A surface that interleaves acidic and basic side chains with exposed hydrophobic ones poses an awkward problem: a binder must cover the greasy patches without leaving nearby charges stripped of water and unpaired. The target here, a DUF4258 domain-containing protein from Candidatus Daviesbacteria, presents such a surface to an antibody Fv. All structures and outcomes below are predicted by a model, and none comes from an experiment.

Target sequence: MKIVFTDHLLTRLKQRKISRNIVKEIFNQSLENYWDNLRNRHIVIGEVLYQGKYRKVMVAYDIIEKRIEAVTIHPITETEIKHRLQSGRWNYEKSKRKES

Starting design: VH: EVQLVESGPALVKPTQTLTLTCSFSGFSVSTSPVVLSWIRQPPGKALEWLALIRFNEYTEYITYSSSLKTRLTISKDTSKSQVVLTMTNMDPVDTATYYCARREESDTETNPALDLWGRGTLVTVSS VL: QPVLTQPPSASGTPGQRVTISCSGSSSNIGNVLISWYQQVPGTAPKLLIYGNDERPSGVPDRFSGSKSATSASLAISGLQSEDEADYYCAALARGNAPTWVFGGGTKLTVL

The two are predicted to dock like this:
């Protein structure tokens, strides 16, 4: 499935000095997947090198006409993920990646 | 306390399938992932990574050594607090001590390191 | 996937400083984090250094790690007889399917 970057995502990548390849790496990993009930978007999480350390980094995206539109990207902590699950904002979702 | 214990047969014949179990205790499976690897070490030789499973209550992610991928299967049984490795078509060169090891976890960052190891279990493959 | 190369052996006398190298083959290791493991003969490996240069609780500060774009080093200062062991570097290689890679190990002898 083709991945398209929104203008908002491109701005975030520049602000946070994240390469476009990191977005691709996160989608390839697809380690954790959630549905955001507040924003009505898919969330994918990968573990990637960010500012010299491996961090969980999330990408929020939409699926439109068999393509992925990546909307925003930022690091996220375990505490933040737990809070979103406990509040009901996020629900678990199956990975779209086949296991290797 | 937090522990990993490997179990399985001490002796396997060539061509047989090896099944190893890593029993874990002292930590719970929640939204924070559990990341466990199998590593082996032939007598007097170096450590060789075999497989990794990353899982929580609802998700899992699995990777295998590329050279052994066709012979390996890793799975979890969270109800028994176990991870299972199956290795097909065993050969005398597969004689090794087999270890289960866990990745260190942090709230803010993931430093890929194996902070907790089981004691290992020796598997001998002989004709 | 990178191959991690270590010298097969190293030696020193008590009180000396010893370094053990870990170099990538032809590939750049600047984008991975290196960890080091100590293995006393007959026992399981123990984490000694993670994140290139960080020590877990309980590891003496005479053990230190460093890394450049092409190599990593473990340094042991004030060498003691109990430091006689095998030492392994490792990395989680990046790519489509992240995999662990171990160095070949270095046998440290304390003379």
């Amino acid at each position: 499935m083709k991945i398209v970057f929104t203008d908002h995502l491109l701005t975030r990548l520049k602000q946070r000095k994240i390469s476009r390849n990191i977005v691709k790496e996160i989608f390839n990993q697809s380690l954790e997947n959630y549905w955001d009930n507040l924003r009505n978007r898919h969330i994918v999480i990968g573990e990637v090198l960010y500012q010299g350390k491996y961090r969980k980094v999330m990408v929020a995206y939409d699926i439109i006409e068999k393509r992925i539109e990546a909307v925003t990207i930022h690091p996220i902590t375990e505490t933040e993920i737990k809070h979103r699950l406990q509040s009901g904002r996020w629900n678990y979702e199956k990975s779209k990646r086949k296991e290797s | 306390e937090v522990q990993l214990v490997e179990s399985g047969p001490a002796l396997v014949k060539p061509t047989q399938t090896l099944t190893l179990t890593c029993s874990f205790s002292g930590f719970s499976v929640s939204t924070s992932p559990v990341v466990l690897s199998w590593i082996r070490q032939p007598p007097g030789k170096a450590l060789e990574w075999l497989a990794l499973i990353r899982f929580n209550e609802y998700t899992e992610y699995i990777t295998y050594s590329s050279s052994l991928k066709t012979r390996l299967t890793i799975s979890k049984d969270t109800s028994k607090s176990q991870v299972v490795l199956t290795m097909t078509n065993m050969d005398p060169v597969d004689t090794a001590t087999y270890y289960c090891a866990r990745r260190e976890e942090s709230d803010t960052e993931t430093n890929p390191a194996l902070d907790l190891w089981g004691r290992g279990t020796l598997v001998t493959v002989s004709s | 996937q990178p191959v991690l190369t270590q010298p097969p052996s190293a030696s020193g006398t008590p009180g000396q400083r010893v370094t053990i190298s870990c170099s990538g083959s032809s590939s750049n290791i600047g984008n991975v984090l290196i960890s080091w493991y100590q293995q006393v003969p007959g026992t399981a490996p123990k984490l000694l250094i993670y994140g290139n240069d960080e020590r877990p609780s309980g590891v003496p500060d005479r053990f230190s790690g460093s890394k450049s774009a092409t190599s990593a080093s473990l340094a042991i200062s004030g060498l003691q007889s109990e430091d006689e062991a095998d030492y392994y570097c490792a990395a989680l290689a990046r790519g489509n399917a992240p995999t662990w890679v171990f160095g070949g190990g270095t046998k440290l002898t304390v003379l």

Binder residues are marked HC (heavy chain) or LC (light chain), and numbering runs sequentially along each chain. Each variant is built on the running best and compared with it, beginning with the starting design.

## Variant 1: HC Asn56 and HC Pro112

The predicted effect on binding of phenylalanine in place of HC Asn56 and leucine in place of HC Pro112 is strongly negative. The asparagine only grazes target Tyr92, while the proline rests against target Tyr54. Both replacements are bulkier and may not fit, but the model finds no reliable pose in which to check this.

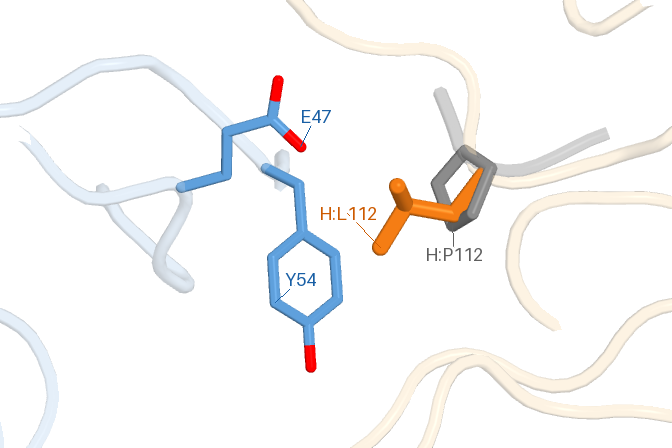
Leucine in place of HC Pro112, with the old side chain gray, the new one orange, and target Glu47 and Tyr54 blue. Dashes in these pictures mark polar contacts in a single prediction; only those that persist from model to model count as bonds in the text.

## Variant 2: HC Tyr58 and HC Thr108

For phenylalanine in place of HC Tyr58 and glutamine in place of HC Thr108, the model expects binding to fall sharply. The tyrosine lies against target Tyr92, and the threonine touches target Thr77 and makes a backbone hydrogen bond to target Arg55. The new contacts are uncertain, and neither substitution can be blamed alone.

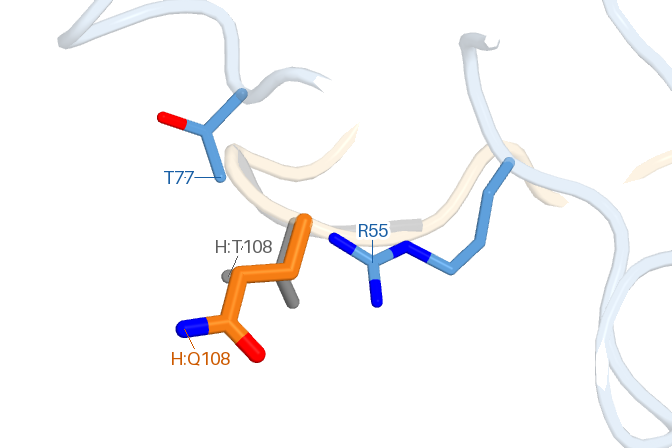
Glutamine in place of HC Thr108, with target Arg55 and Thr77.

## Variant 3: HC Ser32 and HC Tyr61

Aspartate in place of HC Ser32, with arginine in place of HC Tyr61, greatly weakens predicted binding. The serine hydrogen-bonds to target Lys82, and the tyrosine leans on target Leu31 and Arg97. An arginine there might repel target Arg97, though the complex is too poorly defined to tell.

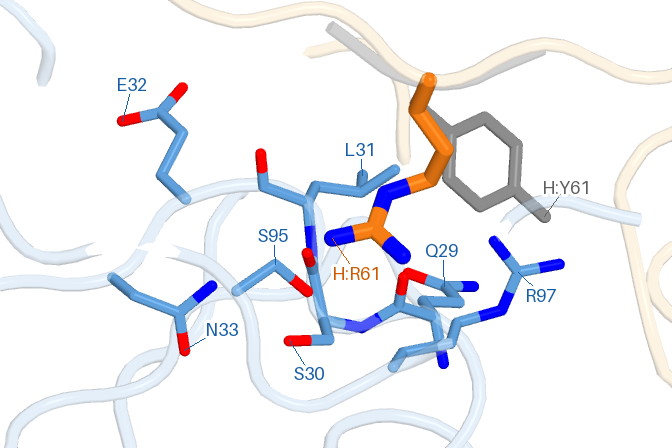
Arginine in place of HC Tyr61, overlaid on the earlier pose, with target Gln29, Leu31 and Arg97.

## Variant 4: HC Asn56 and HC Tyr61

Were the binder to take glycine in place of HC Asn56 and serine in place of HC Tyr61, the expected result would be a large loss of binding. No dependable pose emerges. Serine is probably too small to cover target Leu31 as the ring does, and glycine may also loosen the loop.

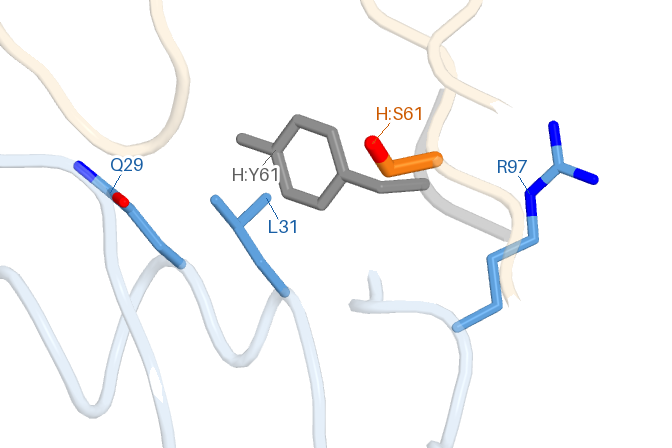
Serine in place of HC Tyr61, with target Gln29, Leu31 and Arg97.

## Variant 5: HC Asp107

Histidine in place of HC Asp107 seems to hurt modelled binding badly. This CDR-H3 aspartate hydrogen-bonds to the backbone of target Glu78 and Thr79, and to the latter's side chain. They begin a helix, where exposed amide groups welcome a carboxylate. The variant cannot be placed reliably, but this lone substitution suggests that histidine cannot cap the helix in the same way.

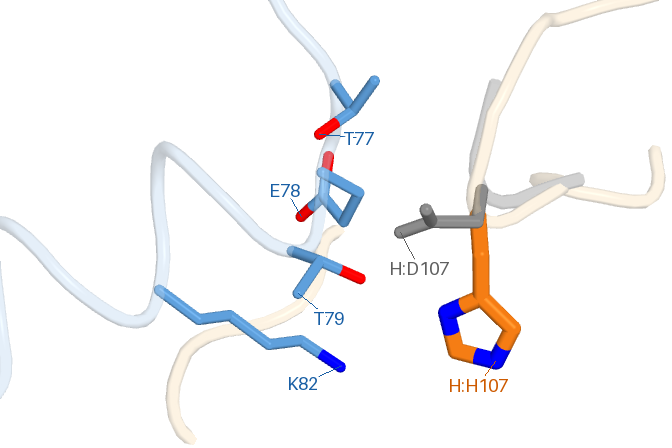
Histidine in place of HC Asp107, with target Thr77, Glu78, Thr79 and Lys82.

## Variant 6: HC Arg54 and HC Tyr58

Applied to the running best, lysine in place of HC Arg54 and glutamate in place of HC Tyr58 strongly disfavor predicted binding. The arginine touches target Leu31 and forms salt bridges with target Glu32 and Glu47. Lysine may not span both acids, and glutamate removes the ring beside target Tyr92. Without a trustworthy pose, either explanation remains possible.

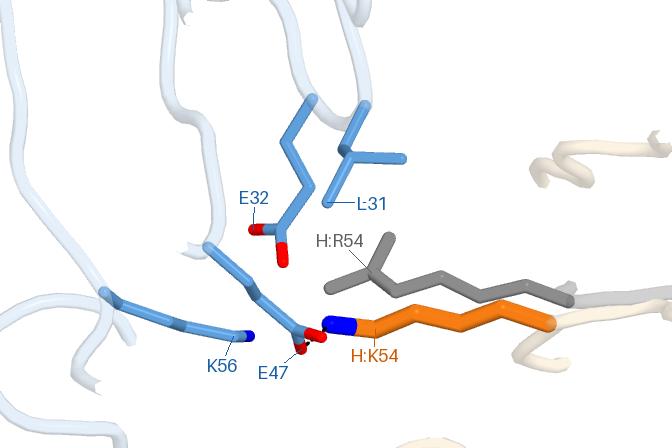
Lysine in place of HC Arg54, with target Leu31, Glu32, Glu47 and Lys56.

## Variant 7: HC Thr31 and HC Pro33

The computed effect on binding of valine in place of HC Thr31 and serine in place of HC Pro33 is negative. The original CDR-H1 residues touch target Leu85 and Lys56, respectively. Losing proline could make the loop floppier, but the new arrangement is unresolved.

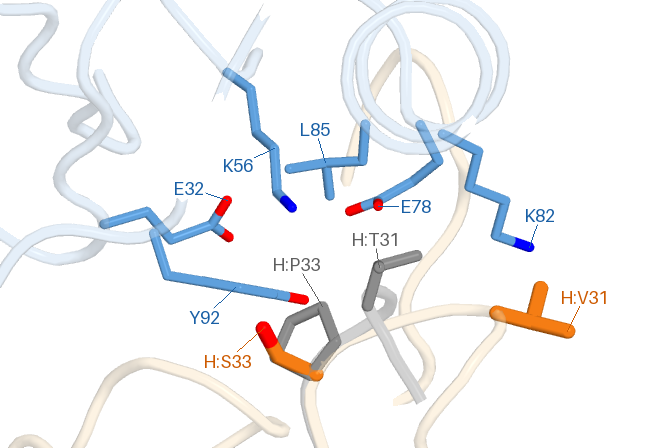
Valine in place of HC Thr31 and serine in place of HC Pro33, overlaid on the earlier pose, with target Lys56, Lys82 and Leu85.

## Variant 8: HC Glu60 and LC Arg94

For lysine in place of both HC Glu60 and LC Arg94, the model expects binding to fall. The glutamate sits near the like-charged target Glu99, while the arginine pairs with target Glu25 and touches target Tyr54. By charge alone the changes look harmless or helpful, and the variant's uncertain pose leaves the loss unexplained.

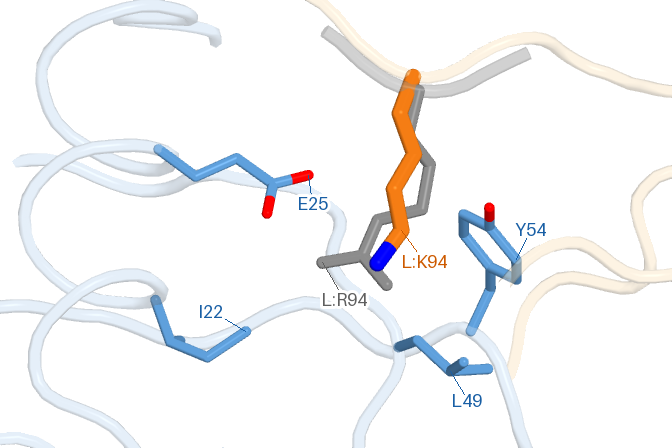
Lysine in place of LC Arg94, with target Glu25, Leu49 and Tyr54.

## Variant 9: HC Arg54 and HC Asp107

Histidine in place of HC Arg54, with arginine in place of HC Asp107, severely weakens predicted binding. The model settles on no clear complex. Plausibly, both the bridge between target Glu32 and Glu47 and the helix cap at target Thr79 are disrupted.

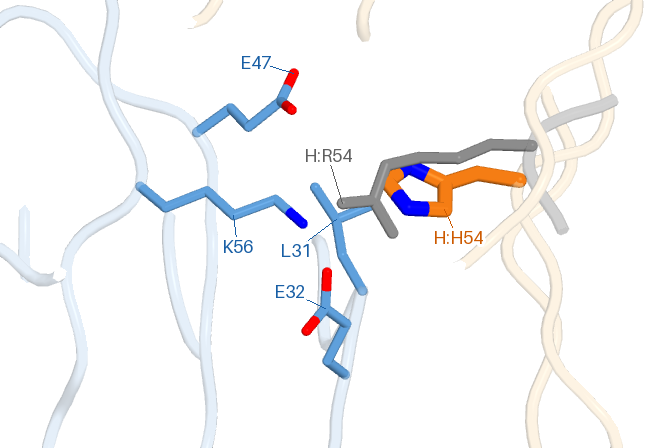
Histidine in place of HC Arg54, with target Leu31, Glu32, Glu47 and Lys56.

## Variant 10: HC Arg54 and LC Arg94

Were the binder to take leucine in place of HC Arg54 and threonine in place of LC Arg94, predicted binding would drop steeply. Neutral side chains cannot keep the salt bridges to target Glu32, Glu47 and Glu25. The pose is unreliable, and each substitution's share of the loss is unknown.

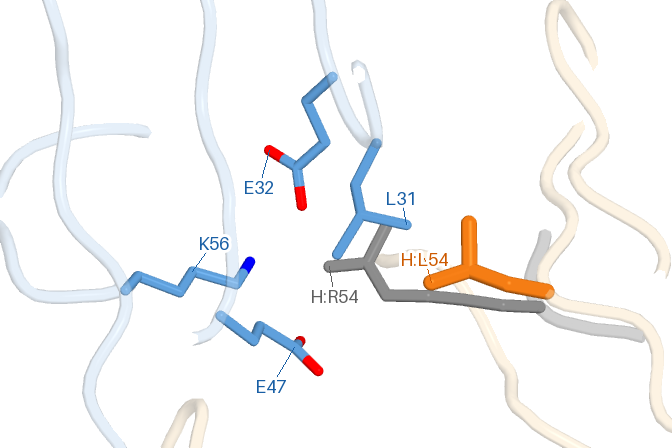
Leucine in place of HC Arg54, overlaid on the earlier pose, with target Leu31, Glu32 and Glu47.

## Variant 11: LC Pro98

Leucine in place of LC Pro98 seems to help modelled binding greatly. The CDR-L3 proline scarcely reaches target Gln29, whereas leucine settles against both target Gln29 and Leu31. LC Arg94 also gains packing against target Glu25. The longer nonpolar side chain probably fills unused space at the interface. This variant becomes the running best.

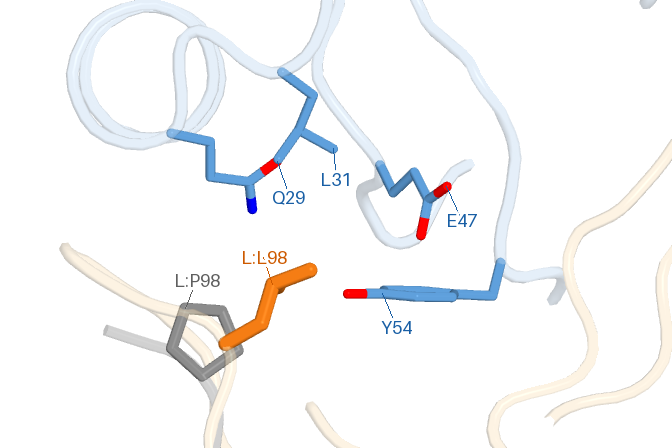
Leucine in place of LC Pro98, with target Gln29, Leu31, Glu47 and Tyr54.

## Variant 12: LC Gly95

Applied to the running best, methionine in place of LC Gly95 is roughly neutral for predicted binding. Glancing contacts with target Glu25, Asn28 and Gln29 give way to a backbone hydrogen bond to target Asn28. HC gains contacts with target Glu32, Lys82 and Leu85, but LC Glu54 loses its salt bridge to target Lys53. These shifts may cancel, and the substitution is not kept.

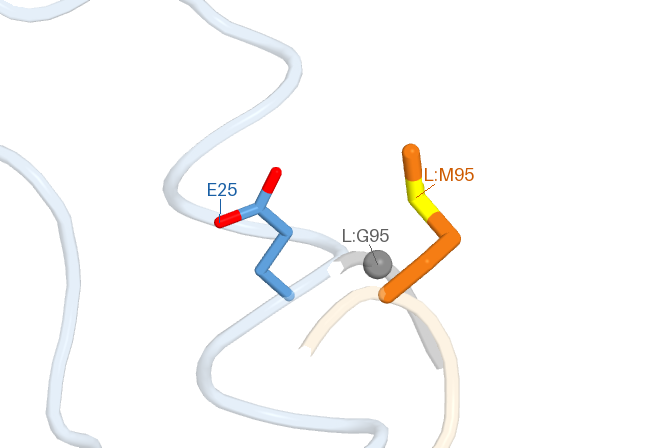
Methionine in place of LC Gly95, with target Glu25.

## Variant 13: HC Thr110 and LC Glu54

The predicted effect on binding of valine in place of HC Thr110 and glutamine in place of LC Glu54 is positive. Valine keeps threonine's backbone hydrogen bond with target Tyr54 and adds packing against target Glu47, Tyr54 and Arg55, suggesting that a methyl suits this spot better than a hydroxyl. The glutamine makes no lasting contact, and the salt bridge to target Lys53 passes from LC Glu54 to HC Glu109. Both substitutions enter the running best, their separate effects unknown.

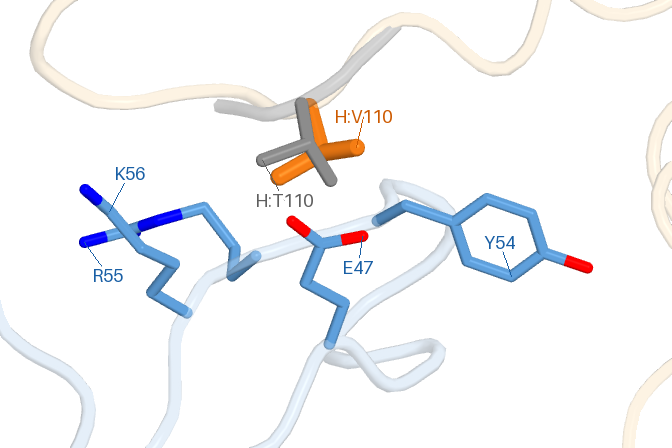
Valine in place of HC Thr110, with target Glu47, Tyr54, Arg55 and Lys56.

## Variant 14: HC Tyr61 and LC Leu98

For aspartate in place of HC Tyr61 and phenylalanine in place of LC Leu98, the model expects binding to fall sharply. Aspartate gains a salt bridge to target Arg97 but gives up the tyrosine's packing against target Gln29, Leu31 and Arg97. Phenylalanine keeps leucine's contact with target Leu31 and adds target Gln29. Elsewhere, HC Glu105 loses its salt bridge to target Lys56. The missing tyrosine is a likely cause, though phenylalanine's bulk may contribute.

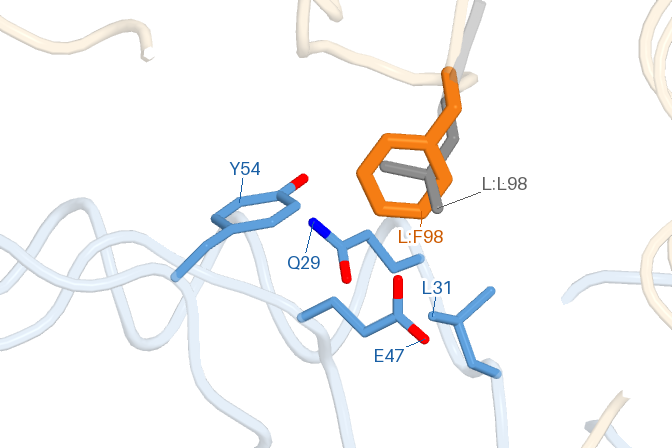
Phenylalanine in place of LC Leu98, with target Gln29, Leu31, Glu47 and Tyr54.

## Variant 15: HC Arg54 and HC Asn56

Glutamate in place of HC Arg54, with phenylalanine in place of HC Asn56, greatly weakens computed binding. No credible pose results. Glutamate would presumably repel target Glu32 and Glu47, and phenylalanine may crowd the spot where asparagine brushes target Glu32 and Tyr92.

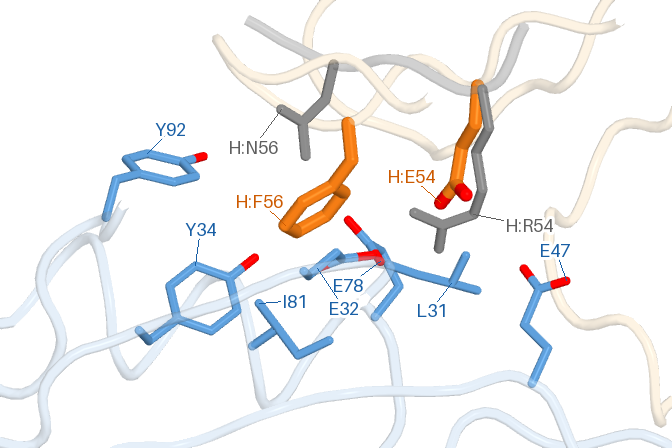
Glutamate in place of HC Arg54 and phenylalanine in place of HC Asn56, overlaid on the earlier pose, with target Glu32, Glu47 and Tyr92.

## Variant 16: HC Thr108 and LC Arg94

Were the binder to take tyrosine in place of HC Thr108 and methionine in place of LC Arg94, the expected result would be improved binding. Tyrosine keeps the backbone hydrogen bond to target Arg55 and adds packing and further hydrogen bonding there, as suits a polar ring beside an arginine. Methionine gives up the salt bridge to target Glu25, stays against target Tyr54 and reaches target Glu47. Elsewhere, HC Ser32 gains hydrogen bonds to target Glu78 and Lys82, while HC Tyr61 leaves target Arg97 and HC Glu105 parts from target Lys56. The pair joins the running best, with neither credited alone.

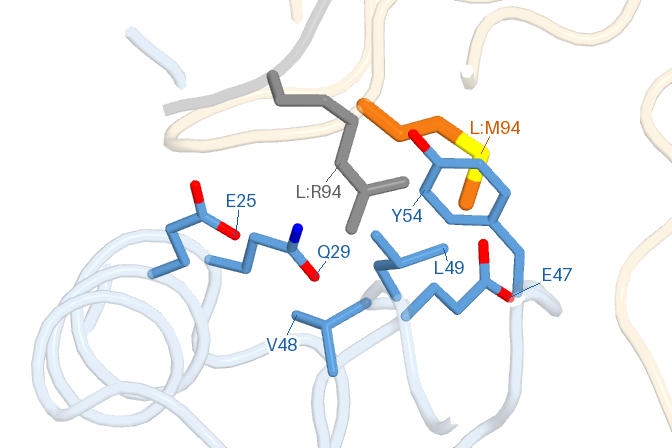
Methionine in place of LC Arg94, with target Glu25, Glu47, Leu49 and Tyr54.

## Variant 17: HC Tyr61

Asparagine in place of HC Tyr61 seems to hurt predicted binding severely. It still touches target Leu31 but no longer reaches target Gln29, and HC Ser32, HC Val110 and LC Met94 lose contacts too. Since this substitution comes alone, it suggests that the ring helps seat the wider interface. The tyrosine stays.

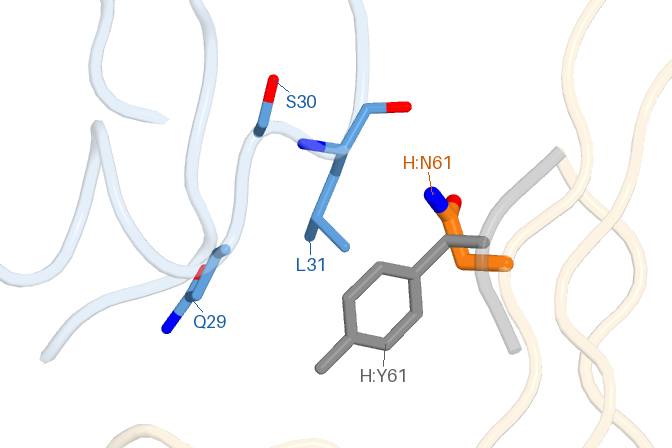
Asparagine in place of HC Tyr61, with target Gln29, Ser30 and Leu31.

## The resulting design

The overall best is variant 16, predicted to bind far better than the starting design. It carries leucine in place of LC Pro98, valine in place of HC Thr110, glutamine in place of LC Glu54, tyrosine in place of HC Thr108 and methionine in place of LC Arg94.

Final design: VH: EVQLVESGPALVKPTQTLTLTCSFSGFSVSTSPVVLSWIRQPPGKALEWLALIRFNEYTEYITYSSSLKTRLTISKDTSKSQVVLTMTNMDPVDTATYYCARREESDYEVNPALDLWGRGTLVTVSS VL: QPVLTQPPSASGTPGQRVTISCSGSSSNIGNVLISWYQQVPGTAPKLLIYGNDQRPSGVPDRFSGSKSATSASLAISGLQSEDEADYYCAALAMGNALTWVFGGGTKLTVL

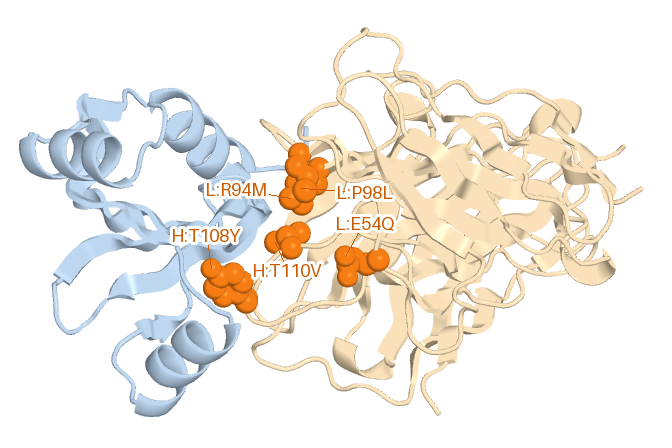
The whole final complex, with the target pale blue, the binder pale orange and the side chains that differ from the start as orange spheres.

The predictions favor a binder that preserves its polar anchors and adds packing around them. Single substitutions give the clearest support for HC Asp107 capping the helix at target Glu78 and Thr79, the aromatic HC Tyr61 over target Gln29 and Leu31, and the aliphatic LC Leu98 beside that same leucine.

Paired substitutions point, less firmly, to HC Arg54 bridging target Glu32 and Glu47, the ring of HC Tyr108 against target Arg55, and the nonpolar HC Val110 and LC Met94 around target Tyr54. The salt bridge to target Glu25 appears dispensable in that setting.

The predictions argue against small or charged replacements for HC Tyr61, and against bulky or basic ones for HC Asp107. They also discourage replacing HC Arg54, since every variant lacking it fares far worse, even the one that keeps its positive charge.